Mutating a minibinder against the UPF0235 protein UWK_01622

The surface this binder covers is mostly loops: a short one following a proline, a proline-rich one carrying a valine and an aspartate, and a polar one ending in an arginine. It belongs to the UPF0235 protein UWK_01622 from Thermodesulfobacteriota, and the sequence here may be just one domain. The binder has 70 residues and three helices. All structures and binding outcomes below are computed predictions, and none comes from an assay.

Target: MPYLSNTGDGCLLLRVYVQPRASRNSFAGLHDNAMRLTITAPPVDGKANAAVIQFLASFLNVKKKDLEIKHGLQSRNKSVLIKGLSAEYIRSKVEAVSA

Starting binder: SKLSEKEITDLFNRLYPDKLRRYRELRRLREAAEKGEIKLSEKEIKAIDAELIFLNEFMWDFADKRYPDD

Predicted structure:
């Protein structure tokens, strides 16, 4: 799975690509080996990063404290650290909405 | 980039205050329409959404361009 890698300490690193959108946050498929998310929030005032975390917490059914943006705080290309989930679970969630 | 999210926001607001104000106004209008608090035609919704996408892209491009030249 090109969008997901192991960190070696029981966490996963998820690649995210943010695509601007006017109306709603959603999972929009895969883009350049990243999980493409449509995000309505701008990259100002920390709103885009907060929206990414909130969406992923809901999408993956985890608490926000189990997610952290490790890279790309100011970029459309972000890496999100995920605690407490298996790669198989995340793959199944992505495949269920990508099919 | 070497700038923090706050520094990027402050710089953007200094250079393009009209764009940030316009974005916030259109976002509010769009949300009101989604809640049924106001009525917009399909043409108006498409125009607002196109402008919101443009402004959002402009802000993201601005943030990307503050990356160092190295």

Each candidate is made from, and compared with, the best design so far, which I'll call the template. Mutations are always in the binder.

1. The mutation is T to Y at position 9, in helix 1. The threonine rests against the target's V44 and D45 and hydrogen-bonds to the D45 backbone. So, this candidate versus the template: it is predicted to bind more weakly. It has no reliable docked position, and my guess is that a large ring doesn't fit where the compact threonine sits.

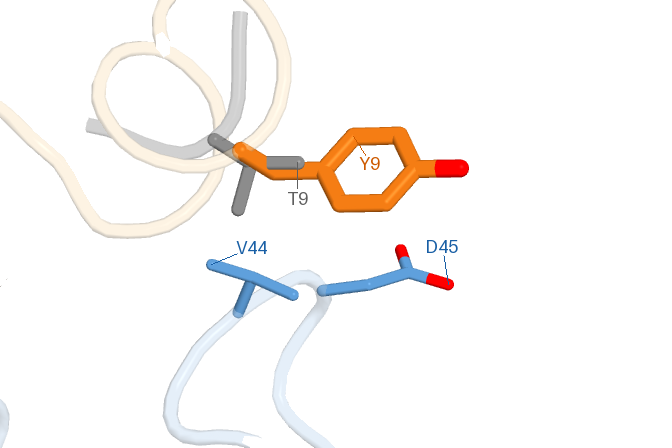
T to Y at position 9 beside the target's V44 and D45, with the old side chain gray, the new one orange and target residues blue. In every panel, a dashed line is a polar contact in that particular model; the description keeps to bonds found in a majority of the models.

2. Next is N to E at position 56, in helix 3, where the asparagine leans on the target's P20. Per the modelling, this appears to compromise binding. The complex becomes too uncertain to read contacts from. A longer, charged side chain may be costly to tuck against a proline, which cannot offset the charge.

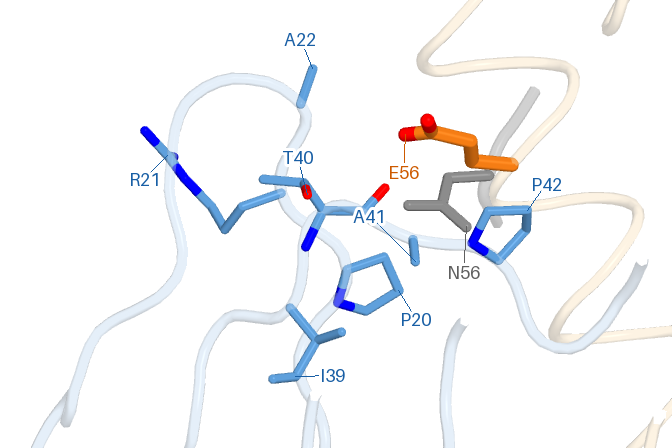
N to E at position 56, with target residues P20 to A22 and I39 to P42.

3. This candidate pairs T to M at position 9 with E to W at position 57. T9 sits on the target's V44 and D45, while E57, in helix 3, touches P20 and forms a salt bridge with R76. Judged against the template, the pair confers diminished predicted binding, and no dependable pose emerges. Crowding at 9 or losing the acid at 57 could each be responsible.

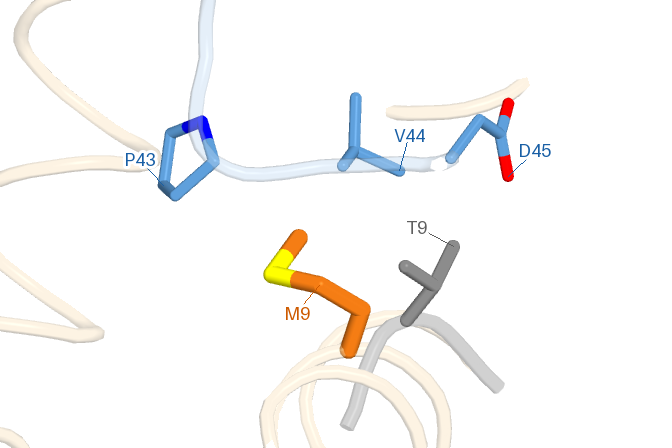
T to M at position 9, near the target's P43, V44 and D45.

4. Now take D to L at position 49, in helix 3, where the aspartate lies against the target's A22. The predicted call: no real difference, so the template stays. Leucine keeps that contact. Elsewhere, the binder's R30 and N56 gain hydrogen bonds to the backbones of A22 and R21, and its W60 reaches K78, with no evident payoff. Touching an alanine apparently needs no charge.

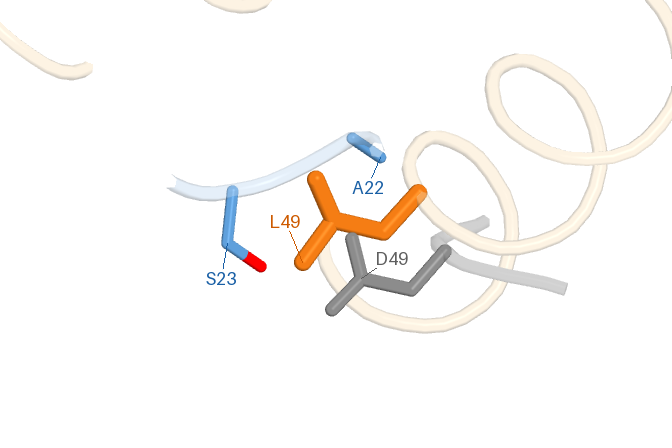
D to L at position 49, beside the target's A22 and S23.

5. Here we have E to K at position 5 and Y to W at position 23. E5, in helix 1, touches the target's G46 and N49 and hydrogen-bonds to N49. Y23, in helix 2, rests on P42 and hydrogen-bonds to the T40 backbone. The thing to know about this pair is that it leaves the predicted interaction about where it was, so neither is kept. K5 makes no lasting contact, while W23 covers A41 and P42. The binder's T9 and M59 let go of V44, Y16 takes it up, and T9 loses its hydrogen bond. New aromatic packing may offset the losses.

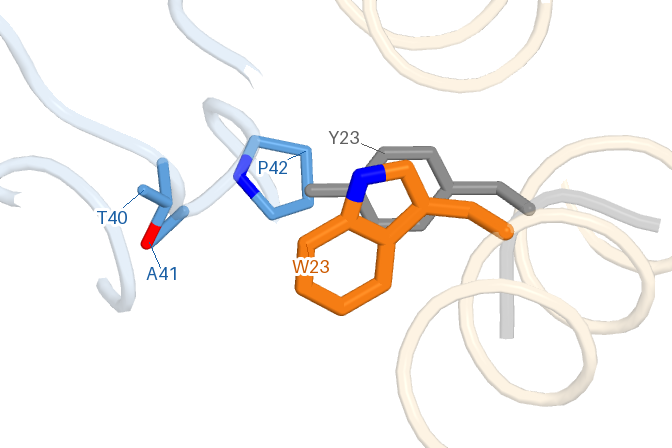
Y to W at position 23, with the target's T40, A41 and P42.

6. The mutations are E to S at position 34, in helix 2, and D to M at position 61, in helix 3. E34 grazes the target's S23, and D61 forms a salt bridge with R76. Here's my read of the prediction: probably no real difference in affinity, and the template stands. Neither new residue holds a contact, the binder's E5 and T9 lose their hydrogen bonds, and T9 leaves V44. Perhaps D61 is dispensable because E57 and D64 also pair with R76.

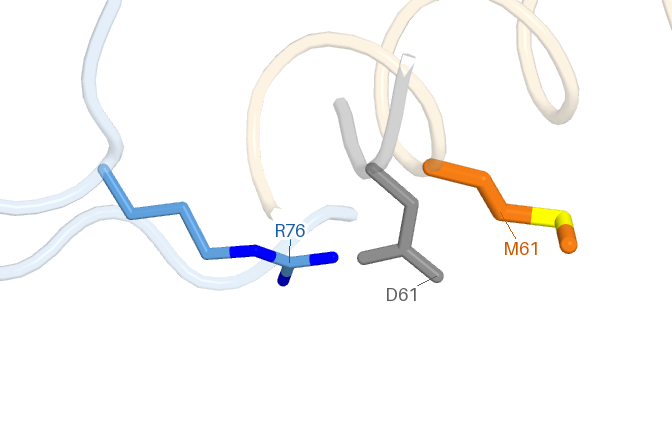
D to M at position 61, next to the target's R76.

7. This one combines T to D at position 9 with L to I at position 52. T9 contacts the target's V44 and D45, and L52, in helix 3, only brushes A22. So, against the template, the candidate is expected to bind more weakly. It cannot be placed with confidence. An acid beside D45 could be repelled, though the isoleucine may share the blame.

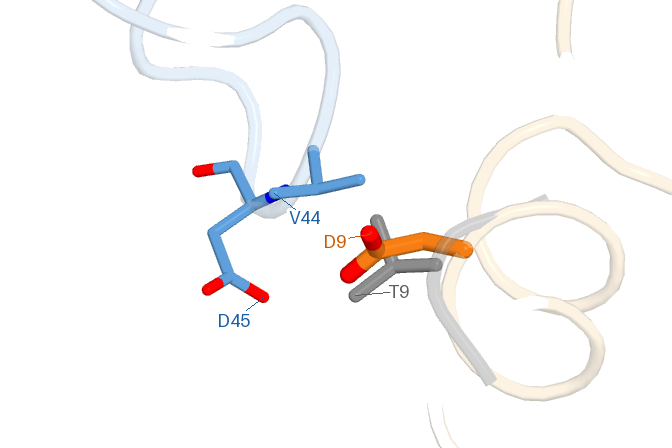
T to D at position 9, overlaid on the earlier design's pose, with the target's V44 and D45.

8. Three mutations come together: T to L at position 9, D to M at position 49 and W to Y at position 60. T9 meets the target's V44 and D45, and D49 meets A22. W60, in helix 3, nestles among V18, P20, P43, A48, S75 and R76. Per the modelling, the trio appears to compromise binding, leaving no trustworthy pose. Tyrosine may underfill the tryptophan's pocket, but position 9 is again a suspect.

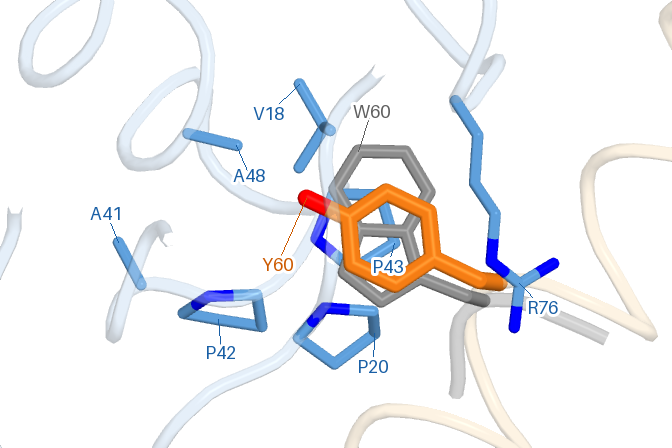
W to Y at position 60, among target residues including V18, P20, P43, A48 and R76.

9. Another trio is S to H at position 4, D to F at position 49 and W to E at position 60. S4, in the opening loop, skims the target's Q74, D49 touches A22, and W60 fills the pocket by P20 and P43. Judged against the template, these confer diminished predicted binding. The docking is unresolved. I suspect the charge placed in a largely nonpolar pocket, though nothing here isolates it.

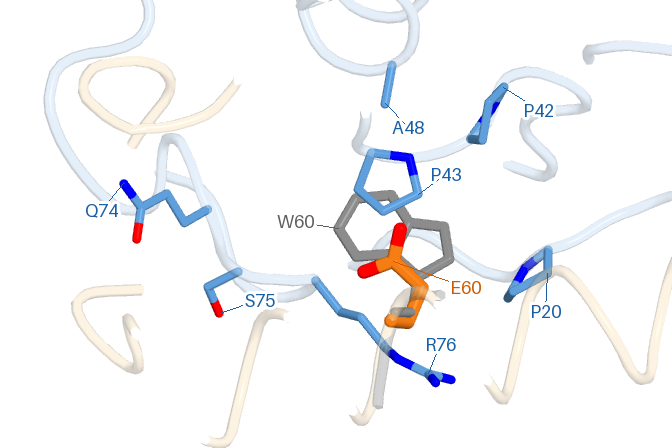
W to E at position 60, overlaid on the earlier design's pose, with target residues including P20, P43, A48 and R76.

10. Now W to T at position 60 comes alone, replacing the ring that spans the target's V18, P20, P43, A48, S75 and R76. The predicted call: worse, with no settled pose. This time the loss belongs to one position. Like tyrosine and glutamate, threonine probably cannot supply the broad nonpolar face that this pocket takes.

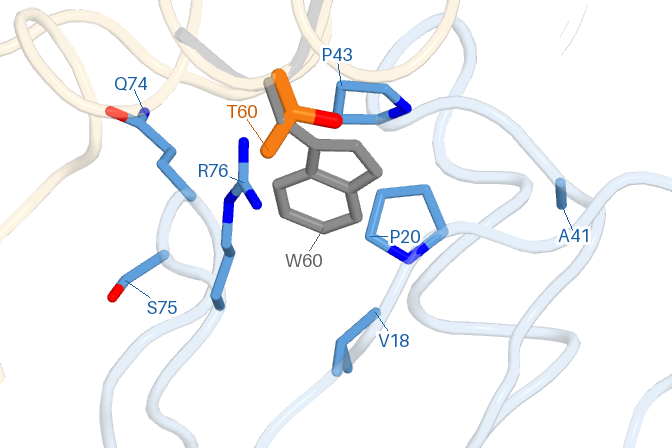
W to T at position 60, overlaid on the earlier design's pose, with target residues including V18, P20, P43 and R76.

11. The mutation is N to K at position 13, in helix 1, where the asparagine has no regular partner on the target. The thing to know about it is that it greatly strengthens the predicted interaction, making this the new template. K13 forms a salt bridge with the target's D45. The binder's E5 also gains contact with Q74, while M59 leaves V44. Lysine's reach and positive charge likely give helix 1 an anchor that the short, neutral asparagine could not.

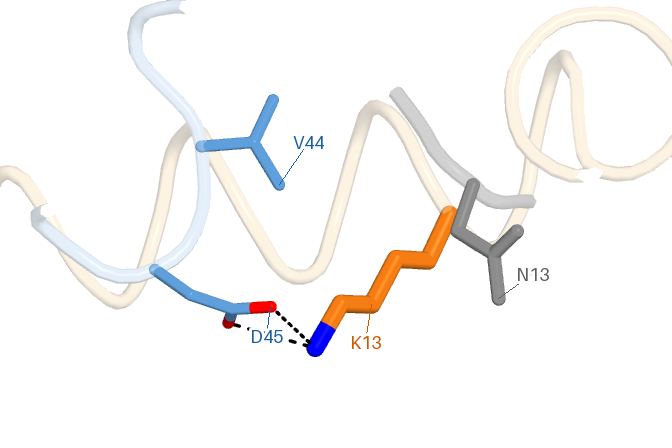
N to K at position 13, with the target's V44 and D45.

12. Next is L to I at position 52 by itself, where the leucine just brushes the target's A22. Here's my read of the prediction: probably a large loss in affinity. No convincing pose remains. Isoleucine branches closer to the backbone and might disturb helix packing in this template, but so faint a contact doesn't explain the drop.

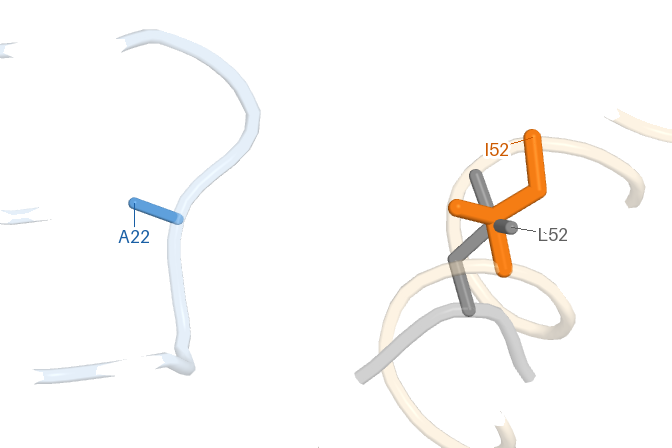
L to I at position 52, beside the target's A22.

13. This candidate joins L to I at position 52 with D to E at position 64, in helix 3. L52 grazes the target's A22, and D64 has a salt bridge with R76. So, versus the template, it is predicted to bind tighter, and both mutations carry forward. I52 rests on A22. E64 keeps the salt bridge, touches S75 and hydrogen-bonds to the R76 backbone, while the binder's N56 gains P42 and W60 gains Q74. Only E64 separates this from candidate 12, so its extra reach probably makes the difference. Whether I52 helps is unknown.

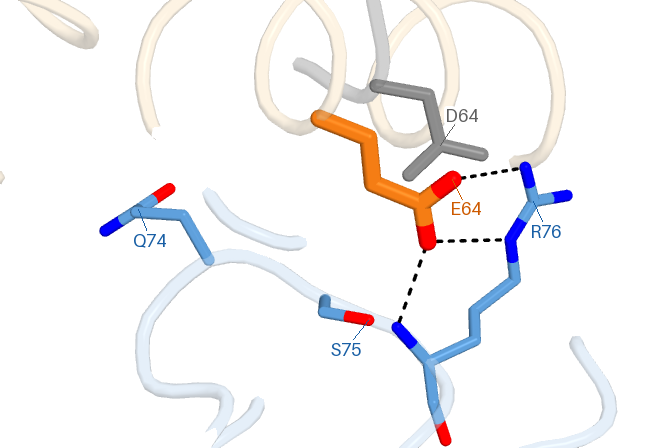
D to E at position 64, with the target's Q74, S75 and R76.

14. The pair here is K to N at position 13 and A to D at position 63. K13 bridges to the target's D45, and A63, in helix 3, lightly touches Q74. Per the modelling, the pair appears to compromise binding severely, and the pose becomes unreliable. Giving up the salt bridge is a likely cause, although an acid at 63 may also sit badly against the target.

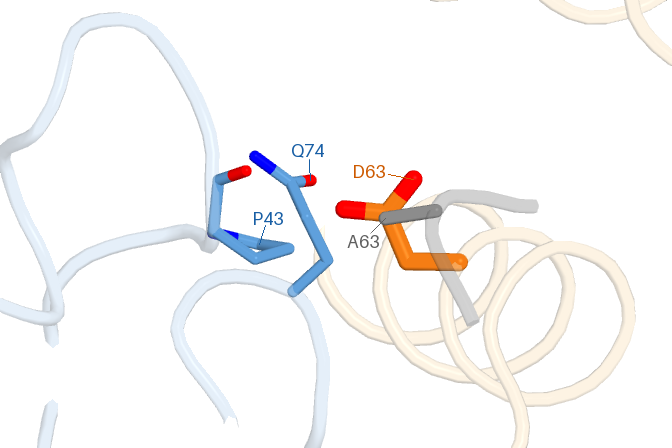
A to D at position 63, near the target's P43 and Q74.

15. Now try E to I at position 64. The glutamate touches the target's S75 and holds R76 by both side chain and backbone. Judged against the template, this confers sharply diminished predicted binding. The binder shifts, putting I64 on P20. Its K13 loses D45, its E5 and I8 leave Q74, and its R27 lands near the similarly charged K47. New contacts from S4 to Q74 and E5 to P43 don't compensate. The acid at 64 seems to help position the whole binder.

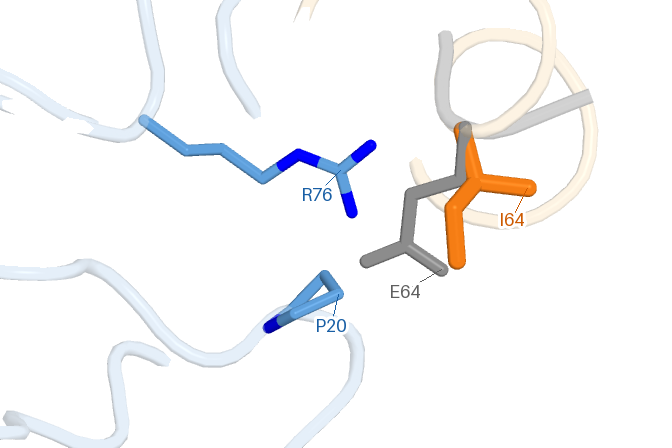
E to I at position 64, with the old binder overlaid on the new pose and the target's P20 and R76 drawn.

16. These mutations are D to A at position 10 in helix 1, E to D at position 31 in helix 2, and P to K at position 68 in the closing loop. None of the old residues stays in touch with the target. The predicted call: better, and all three enter the template. The new residues make no steady contact either, so contacts don't explain the gain. Helix stability or a less negative overall charge might, but no single mutation can be credited.

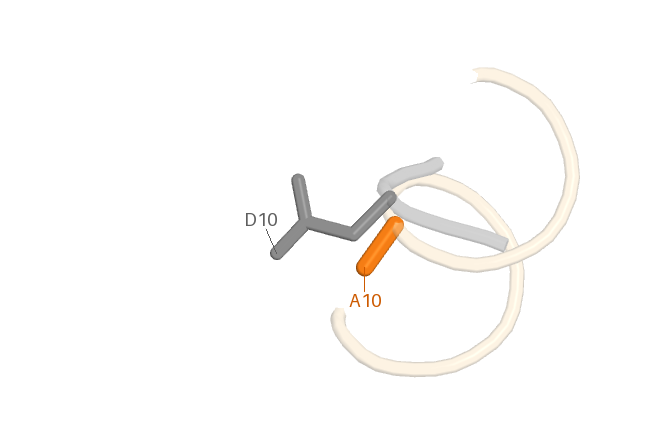
D to A at position 10, with no target residue near enough to draw.

17. This candidate has E to K at position 5 and A to G at position 63, where both old residues now lie against the target's Q74. The thing to know about the pair is that it greatly weakens the predicted interaction, with no credible pose left. K5 was tolerated in candidate 5, so I lean toward the glycine, which removes a methyl group and can loosen a helix. The template has changed since then, however, so either could matter.

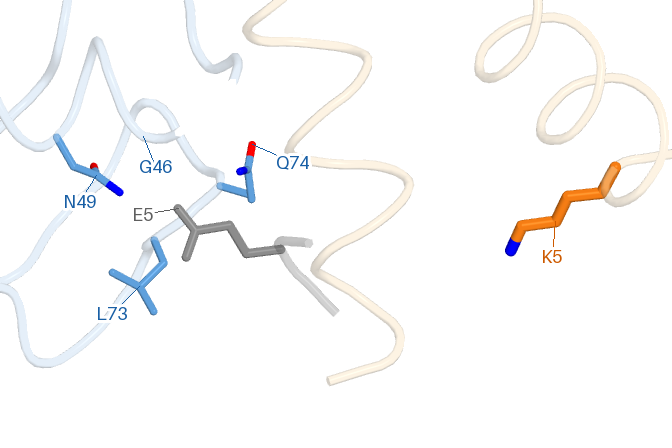
E to K at position 5, overlaid on the earlier design's pose, with the target's G46, N49, L73 and Q74.

18. Here are I to M at position 8, in helix 1, and R to L at position 24, in helix 2. I8 rests on the target's Q74, while R24 bridges to D45 but also sits near the positive K47. Here's my read of the prediction: probably no real difference in affinity, so neither is adopted. M8 still meets Q74, and L24 makes no lasting contact. Losing an attraction and a repulsion together may roughly cancel, especially with K13 available to D45.

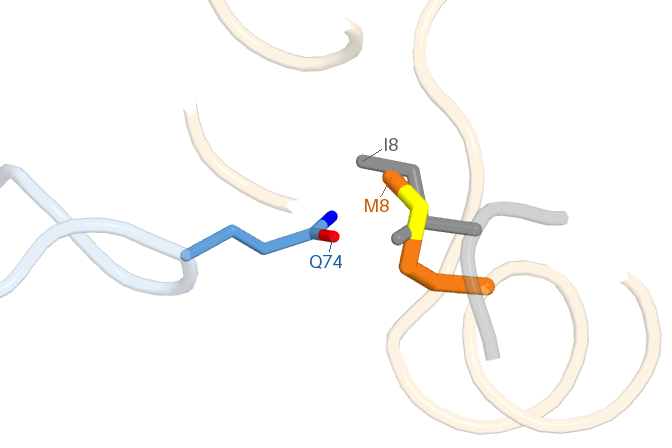
I to M at position 8, beside the target's Q74.

The best design overall is candidate 16, which has a confidently modelled interface and is predicted to bind far better than the start. It carries A10, K13, D31, I52, E64 and K68.

Final binder: SKLSEKEITALFKRLYPDKLRRYRELRRLRDAAEKGEIKLSEKEIKAIDAEIIFLNEFMWDFAEKRYKDD

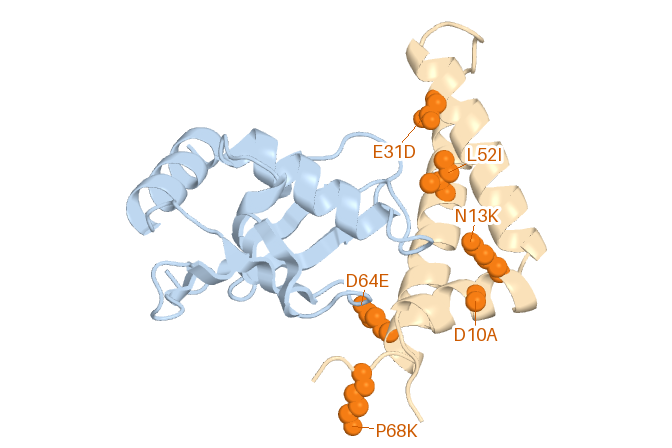
The final complex, with the target pale blue, the binder pale orange and side chains that differ from the start as orange spheres.

So what does this target want? The predictions favor tryptophan at binder position 60, filling the pocket around the target's V18, P20, P43 and A48, supported by two charged anchors: lysine at 13 for D45 and glutamate at 64 for R76. They also favor keeping threonine at 9 against V44 and D45, asparagine at 56 by P20 and, less certainly, alanine at 63 by Q74. There appears to be more freedom at 8, 23, 24, 34, 49 and 61, though most of those were changed only in pairs.

The predictions argue against a smaller residue at 60, a bulky or acidic one at 9, glutamate at 56 and a nonpolar replacement for the acid at 64. Isoleucine at 52 is favored only in the company of E64, so judge it together with the rest of helix 3.